# Reading a Toxin Surface: Swaps in a Nanobody Against VapC

The target is a VapC family toxin from Brevundimonas, the toxin half of a type II toxin-antitoxin system. The binder is a nanobody, numbered sequentially along the chain shown. Every structure and every outcome below was computed from predicted models of the interface, not measured, so whether any of these designs binds is unknown.

Target sequence: MFYLDASIIVASVIREARTADVQDWWEAQRSDITFSAWTLTESISALSLRLRNGSITAAEKQNAVGFIRRIPNSYQRVPISEAHFLTAMRYTDQHELGLRAGDALHVAIAADFQHVVVTLDKKMADAANRLGVQVLLL

Starting design: QVQLVESGGGLVQAGGSLRLSCAASGSNFSVYTMGWYRQAPGKQRDFLAVIRVSGKTEYADSVKGRFTISRDNAKNTAYLQMNSLKVEDTAVYYCAAGASFLSKPDYWGQGTQVTVSS

Here is the predicted structure of the unmutated complex.
């Protein structure tokens, strides 16, 4: 099972350099895709930031949010627990990893379910690998 | 949010060719997978072809080698080139758009009639 972080969602719903590659990868793996409520929240937050800084238009954001709302109709959501936050706290306490709180939560959730974390973020992928969590950098 | 308008349908003799166009209005054509479907009277809507953002294509077996899907992102348009048309190809042809990672198209055009006479 592949656990998606927000970078994969955003690249799929907004035109970026990696959109074509990420969409093709996702289509090839569609039976093995998972995500969490944190994936959705962080994705919407990232889109709101892009609207505020002028990188996308209101129409582009509205369309992207529409795609995100339909993801749960096709894919399984993994549950989040307090234990995931405690694990994430231990991960981000390891300062040499440079793993930010939001990314640490993705890694903690995926680790609990023994899923492969999928991301476009090299620093997150390097940190997950050093933690012994399976990771795929696209 | 996206509107799709098909054109290029009409009457053609068997063995002939038609090129269908699907003009998309809206800001996000470049993130959509585009597809073509058809529906004959009294039948279910059939998948024909899809073209992804990457340019990768897939075809139904019934049209492989005869139909070609393409896209022009600068014009926000998808095309279906239909060659070696048969009477059995008579149907209403629909353009569709959606994300490749979602199961169903999100948007449909109104359809264009294609009639193949012998």

In the starting model, the nanobody's three loops sit on a surface of mixed character. In CDR2, R52 and K56 form salt bridges with the target's acidic D24, and R52 also reaches E27; S54 hydrogen-bonds to D24. In CDR1, V31 rests against the target's I14 and R15, while Y32 touches F67 and hydrogen-bonds to N63. In CDR3, F101 lies against S12, Q23 and W26, L102 against F67, R70 and I71, and D106 pairs with R70.

## Trial 1: S to Q at position 30, S to R at 100, S to E at 103

Mutant S to Q at position 30, S to R at 100 and S to E at 103; predicted target binding strongly diminished. The best design so far stayed as it was. S30 had touched the target's R15 and S100 had bonded to R30, both hydrogen bonds coming from the binder's backbone, while S103 only grazed R30 and S74. The model could no longer place the variant dependably. One likely factor is the new arginine at 100, which brings positive charge towards the target's R30, but the three swaps were not separated.

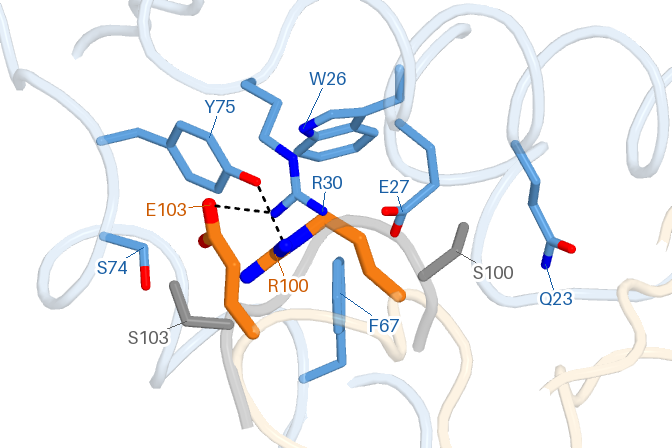
The S to R swap at position 100 and S to E at 103, old side chains gray and new ones orange, near target residues (blue) including E27, R30 and S74. In every panel, a dashed line is a polar contact in that particular model; the text counts only contacts that most of the models share.

## Trial 2: N to K at position 28, K to F at 56, F to W at 101

Introducing N to K at position 28, K to F at 56 and F to W at 101 was predicted to lower binding to the target by a large margin, and the design was not carried forward. N28 had rested on the target's E60 and N63, K56 had paired with D24, and F101 had covered S12, Q23 and W26. No reliable placement survived. Phenylalanine cannot replace lysine's charge beside D24, which may have contributed; the larger tryptophan may matter too, but nothing isolates it.

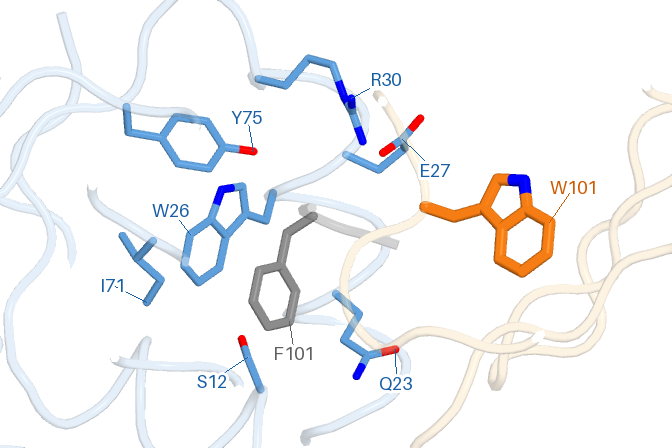
The F to W swap at position 101, laid onto the earlier design's pose, near target residues including S12, W26 and Y75.

## Trial 3: R to I at position 52, S to T at 54, S to N at 100

The combined R to I substitution at position 52, S to T at 54 and S to N at 100 was predicted to reduce affinity for the target greatly. The best design so far was kept. R52 had formed salt bridges with the target's D24 and E27, S54 a hydrogen bond with D24, and S100 a backbone hydrogen bond with R30. The variant had no trustworthy pose. Isoleucine carries no charge to answer two acids, a plausible reason for at least part of the loss.

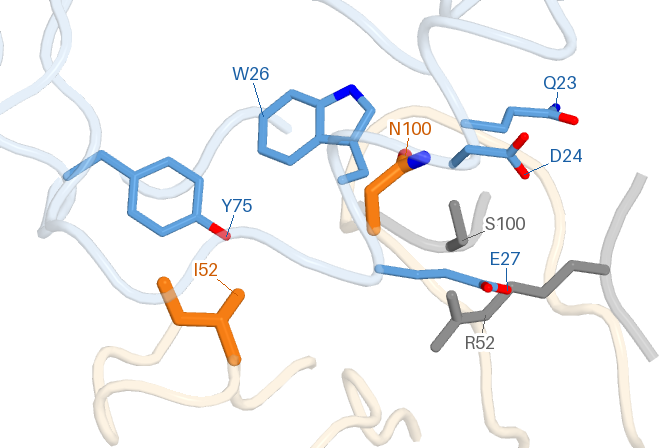
The S to N swap at position 100 and R to I at 52, near target residues including D24, W26 and E27.

## Trial 4: N to F at position 28, F to V at 101

Computed for N to F at position 28 with F to V at 101: much weaker binding to the target. Neither swap was retained. N28 had sat against the target's E60 and N63, and F101 against S12, Q23 and W26, with a backbone hydrogen bond to Y75. The predicted complex lost its definition. Valine is smaller than phenylalanine and has no ring, which may have cost contact in this setting, but the pair leaves the blame undivided.

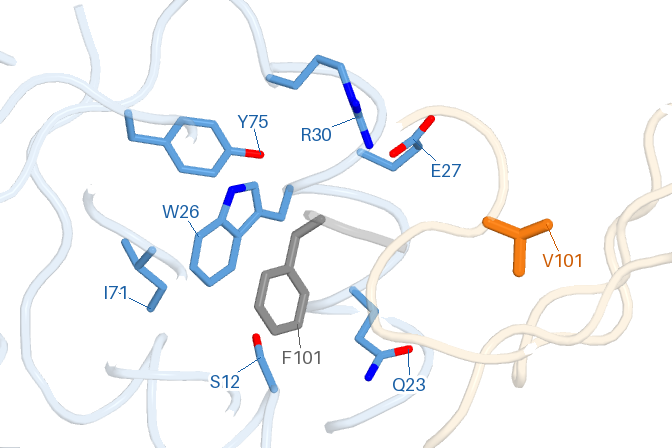
The F to V swap at position 101, laid onto the earlier design's pose, near target residues including S12, W26 and I71.

## Trial 5: S to W at position 27, F to L at 101, L to Q at 102

Scored: S to W at position 27, F to L at 101 and L to Q at 102. Predicted verdict: a large loss, leaving the best design so far in place. S27 had made only slight contact with the target's A59 and E60, whereas F101 and L102 were both well engaged, L102 with F67, R70 and I71. The variant could not be docked with any certainty. Polar glutamine is a poor match for F67 and I71, one possible cause among three.

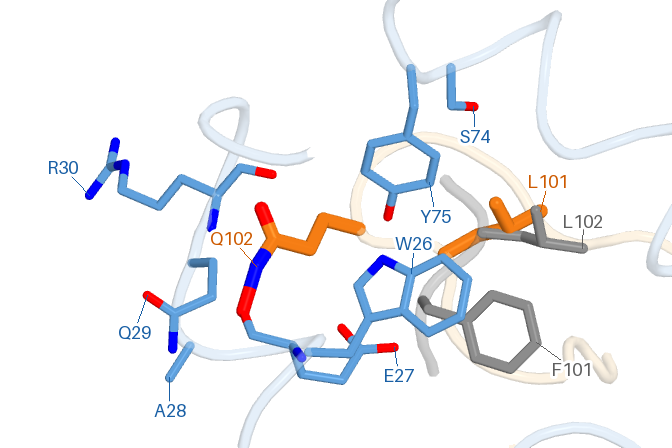
The F to L swap at position 101 and L to Q at 102, near target residues including W26, R30 and Y75.

## Trial 6: Y to P at position 32, S to G at 54, L to Y at 102

With the best design so far as the baseline, Y to P at position 32, S to G at 54 and L to Y at 102 were together predicted to lower affinity for the target sharply. The baseline did not change. Y32 had touched the target's F67 and bonded to N63, S54 had bonded to D24, and L102 had lain on F67, R70 and I71. The model found no pose it could stand behind. Glycine has no hydroxyl with which to keep the bond to D24, though this may be only part of the story.

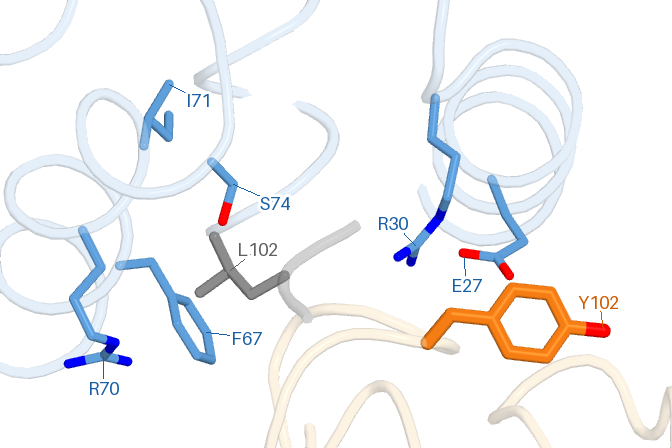
The L to Y swap at position 102, laid onto the earlier design's pose, near target residues including F67, R70 and I71.

## Trial 7: V to I at position 31, A to E at 99

Mutant V to I at position 31 and A to E at 99; predicted target binding diminished, plainly but not drastically. The variant was set aside. This time the pose held. I31 reached more of the target than V31 had, adding V13 and F67 to I14 and R15, and E99 still touched F67 as A99 had. Elsewhere, S30 lost its contact with R15 and R52 its salt bridge with E27. Glutamate's charge sits poorly against the greasy F67, which may explain the result.

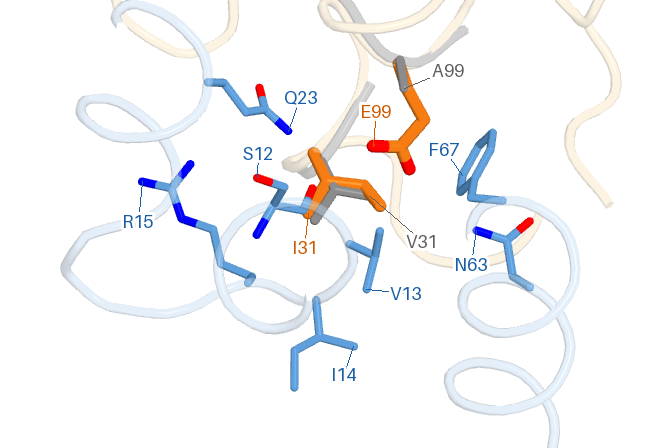
The V to I swap at position 31 and A to E at 99, near target residues including V13, I14 and F67.

## Trial 8: Y to G at position 32, S to A at 103

Introducing Y to G at position 32 and S to A at 103 was predicted to lower binding to the target by a wide margin, so the best design so far remained the starting one. Y32 had touched the target's F67 and bonded to N63; S103 had little contact to lose. The variant's placement became unreliable. Glycine offers no side chain to cover F67, the likelier source of the trouble.

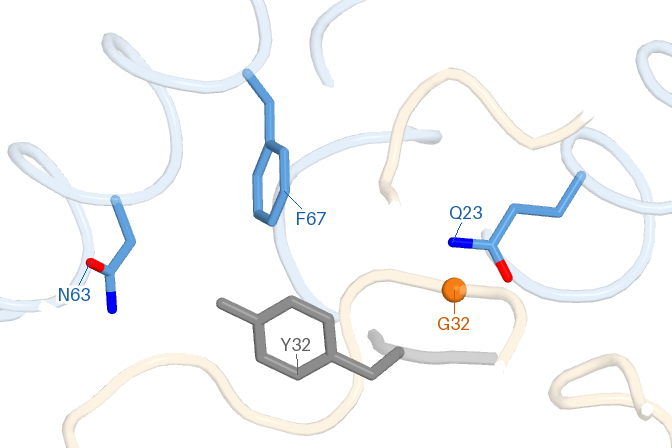
The Y to G swap at position 32, near target residues Q23, N63 and F67.

## Trial 9: V to I at position 31, A to V at 99, Y to R at 107

The combined V to I substitution at position 31, A to V at 99 and Y to R at 107 was predicted to enhance affinity for the target, and it became the best design so far. I31 again spread over the target's V13, I14, R15 and F67. V99 kept the contact with F67, while F101 gained V13 and I71. R107 made no steady contact. R52 again lost its bridge to E27, so that loss alone need not sink a design. More hydrophobic contact probably helped, although no single swap can claim the gain.

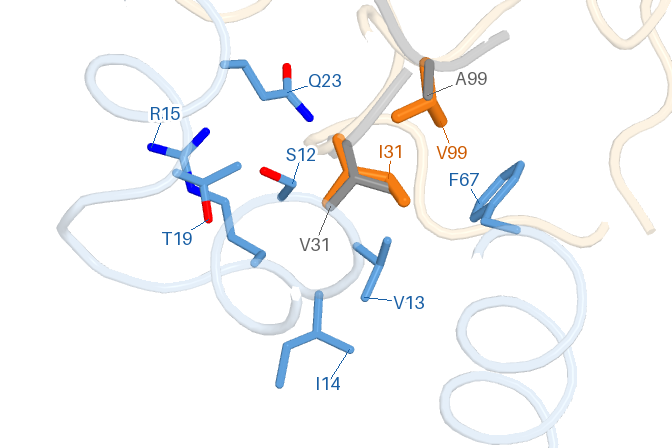
The V to I swap at position 31 and A to V at 99, near target residues including V13, I14 and F67.

## Trial 10: N to F at position 28, F to V at 101, L to V at 102

Computed for N to F at position 28, F to V at 101 and L to V at 102: much weaker binding to the target. The best design so far, with I31, V99 and R107, carried on. There, N28 only grazed the target's R15 and E60, F101 touched S12, V13, W26 and I71, and L102 touched F67 and R70. No dependable pose emerged, and the contacts do not show which swap was responsible.

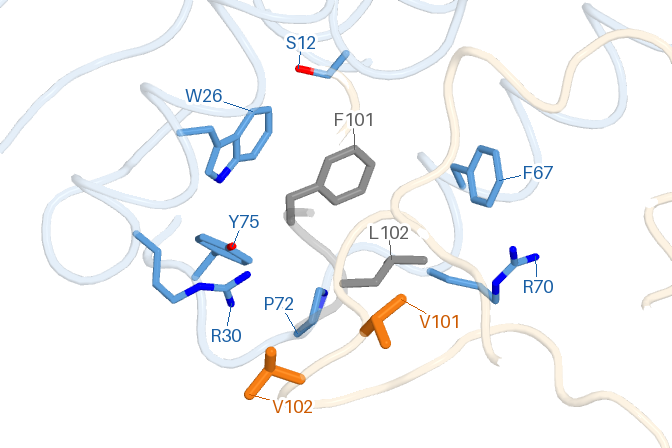
The F to V swap at position 101 and L to V at 102, laid onto the earlier design's pose, near target residues including W26, F67 and R70.

## Trial 11: I to L at position 31, S to G at 54, L to G at 102

Scored: I to L at position 31, S to G at 54 and L to G at 102. Predicted verdict: a large loss, with nothing carried forward. I31 had covered the target's V13, I14, R15 and F67, S54 had bonded to D24, and L102 had rested on F67 and R70. The complex could not be modelled with confidence. Glycine at 102 removes the side chain that met F67, a reasonable suspect in an unseparated trio.

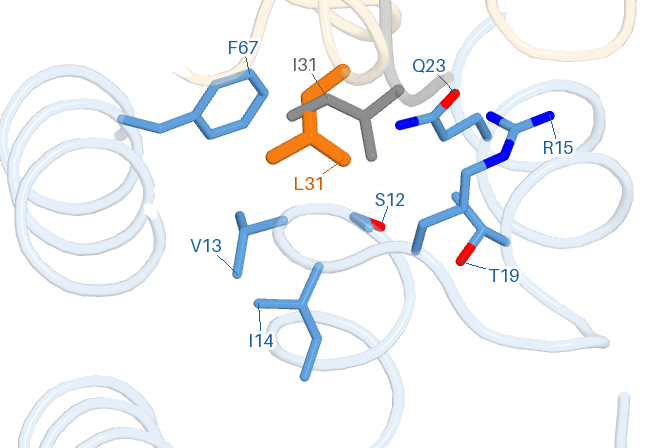
The I to L swap at position 31, near target residues including V13, I14 and F67.

## Trial 12: V to N at position 99, F to V at 101

With the best design so far as the baseline, V to N at position 99 and F to V at 101 were predicted to raise affinity for the target, and both swaps were kept. N99 still touched the target's F67, and its side chain added a hydrogen bond to the backbone of S12. V101 held V13, W26 and I71 and gained F67, though it gave up F101's backbone bond to Y75. S100 moved into contact with Q23 and W26. The new bond from N99 is a likely contributor.

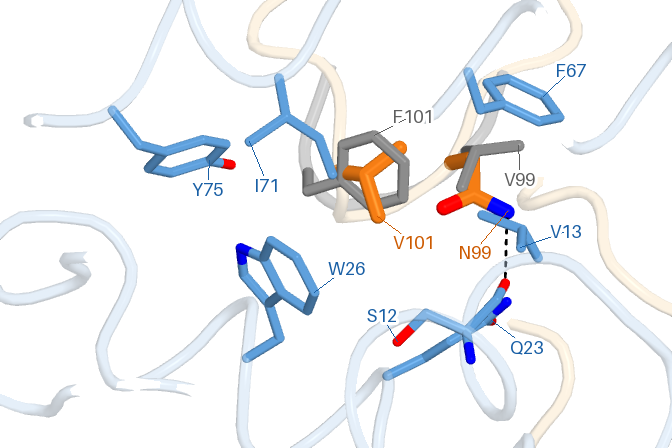
The F to V swap at position 101 and V to N at 99, near target residues including S12, W26 and F67.

## Trial 13: N to F at position 28, G to K at 98, L to V at 102

Mutant N to F at position 28, G to K at 98 and L to V at 102; predicted target binding enhanced, making this the best design so far. F28 touched the target's A59, E60 and N63, where N28 had met only N63. K98 formed a salt bridge with E27, where G98 had no steady contact, despite lying near the like-charged R30. V102 kept F67 but let go of R70, and V101 gained backbone hydrogen bonds to R30 and Y75. The opposite charges of K98 and E27 probably helped, but the share of each swap is unknown.

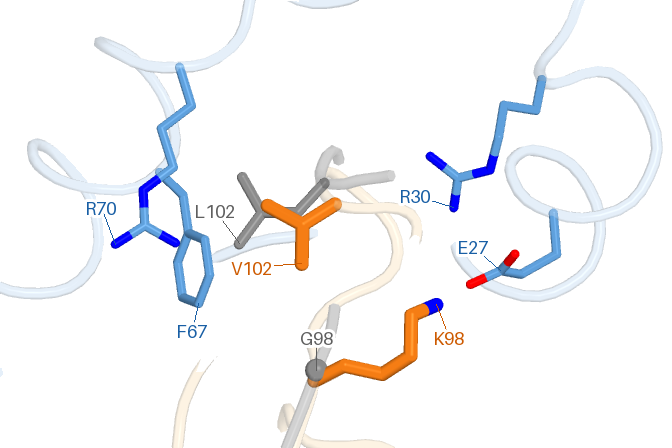
The L to V swap at position 102 and G to K at 98, near target residues E27, R30, F67 and R70.

## Trial 14: N to P at position 99, V to L at 102

Introducing N to P at position 99 and V to L at 102 was predicted to lower binding to the target greatly, and the previous design stood. P99 still touched the target's F67 but lost the bond to S12. L102 exchanged F67 for R70. Y32 lost its bond to N63, and V101 its backbone bond to R30. Proline's rigid ring may have disturbed the loop, though the leucine changed alongside it.

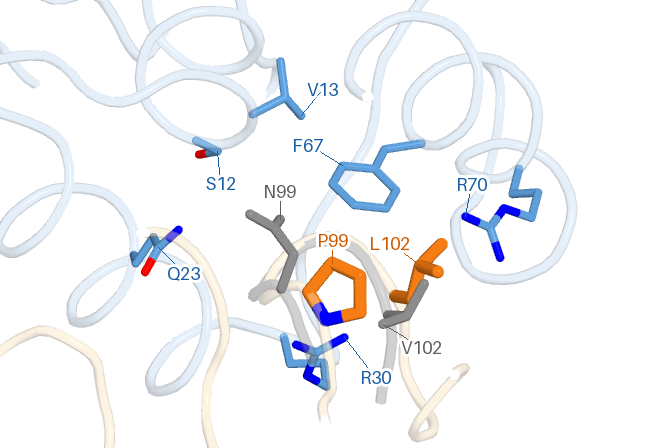
The V to L swap at position 102 and N to P at 99, near target residues including S12, R30 and F67.

## Trial 15: F to I at position 28, Y to L at 32

The combined F to I substitution at position 28 and Y to L at 32 was predicted to be roughly neutral with respect to affinity for the target, so the best design so far was left unchanged. I28 kept the target's E60 and N63 but not A59. L32 only brushed F67 and lost the bond to N63, while V102 and D106 also drew away from F67. Both new side chains remain hydrophobic, which may have softened the cost; the contacts alone would have suggested a loss.

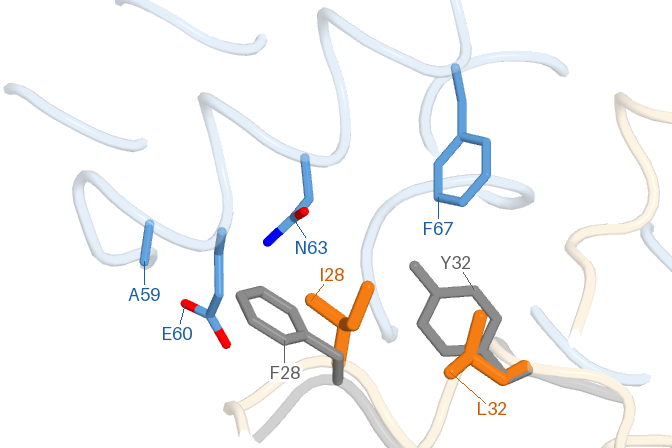
The F to I swap at position 28 and Y to L at 32, near target residues A59, E60, N63 and F67.

## The final design

The overall best was the design from trial 13, predicted to be far better than the start. It carries F28, I31, K98, N99, V101, V102 and R107.

Final design: QVQLVESGGGLVQAGGSLRLSCAASGSFFSIYTMGWYRQAPGKQRDFLAVIRVSGKTEYADSVKGRFTISRDNAKNTAYLQMNSLKVEDTAVYYCAAKNSVVSKPDRWGQGTQVTVSS

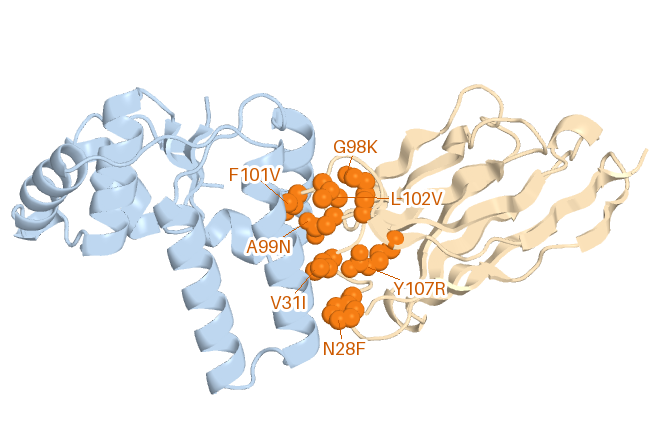
The whole final complex, with the target pale blue, the binder pale orange and the side chains that differ from the start shown as orange spheres.

## What this target wants from a binder

The predictions favor matching charge to the target's acidic patch. R52 and K56 pair with D24, K98 pairs with E27, and S54 bonds to D24. Every trial that altered position 52, 54 or 56 fared far worse, though always with other swaps present.

Around the target's F67, W26 and I71, they favor compact hydrophobic side chains at 101 and 102. Context matters: valine at 101 failed twice beside F28, yet the final design holds F28, V101 and V102 together with N99 and K98. Glutamine, tyrosine and glycine at 102 all appeared in failed combinations.

At position 99, asparagine looks best, touching F67 while bonding to S12. Valine also served, whereas glutamate and proline are best avoided, with the caveat that each had company. At 31, isoleucine suits the target's V13 and I14, and leucine is unproven.

At 28, a hydrophobic residue appears to work in the final setting. At 32, tyrosine or perhaps leucine seems acceptable, while glycine and proline look risky. Near the target's R30 and R70, the predictions favor keeping D106 and being wary of added positive charge unless, like K98, it also finds an acid.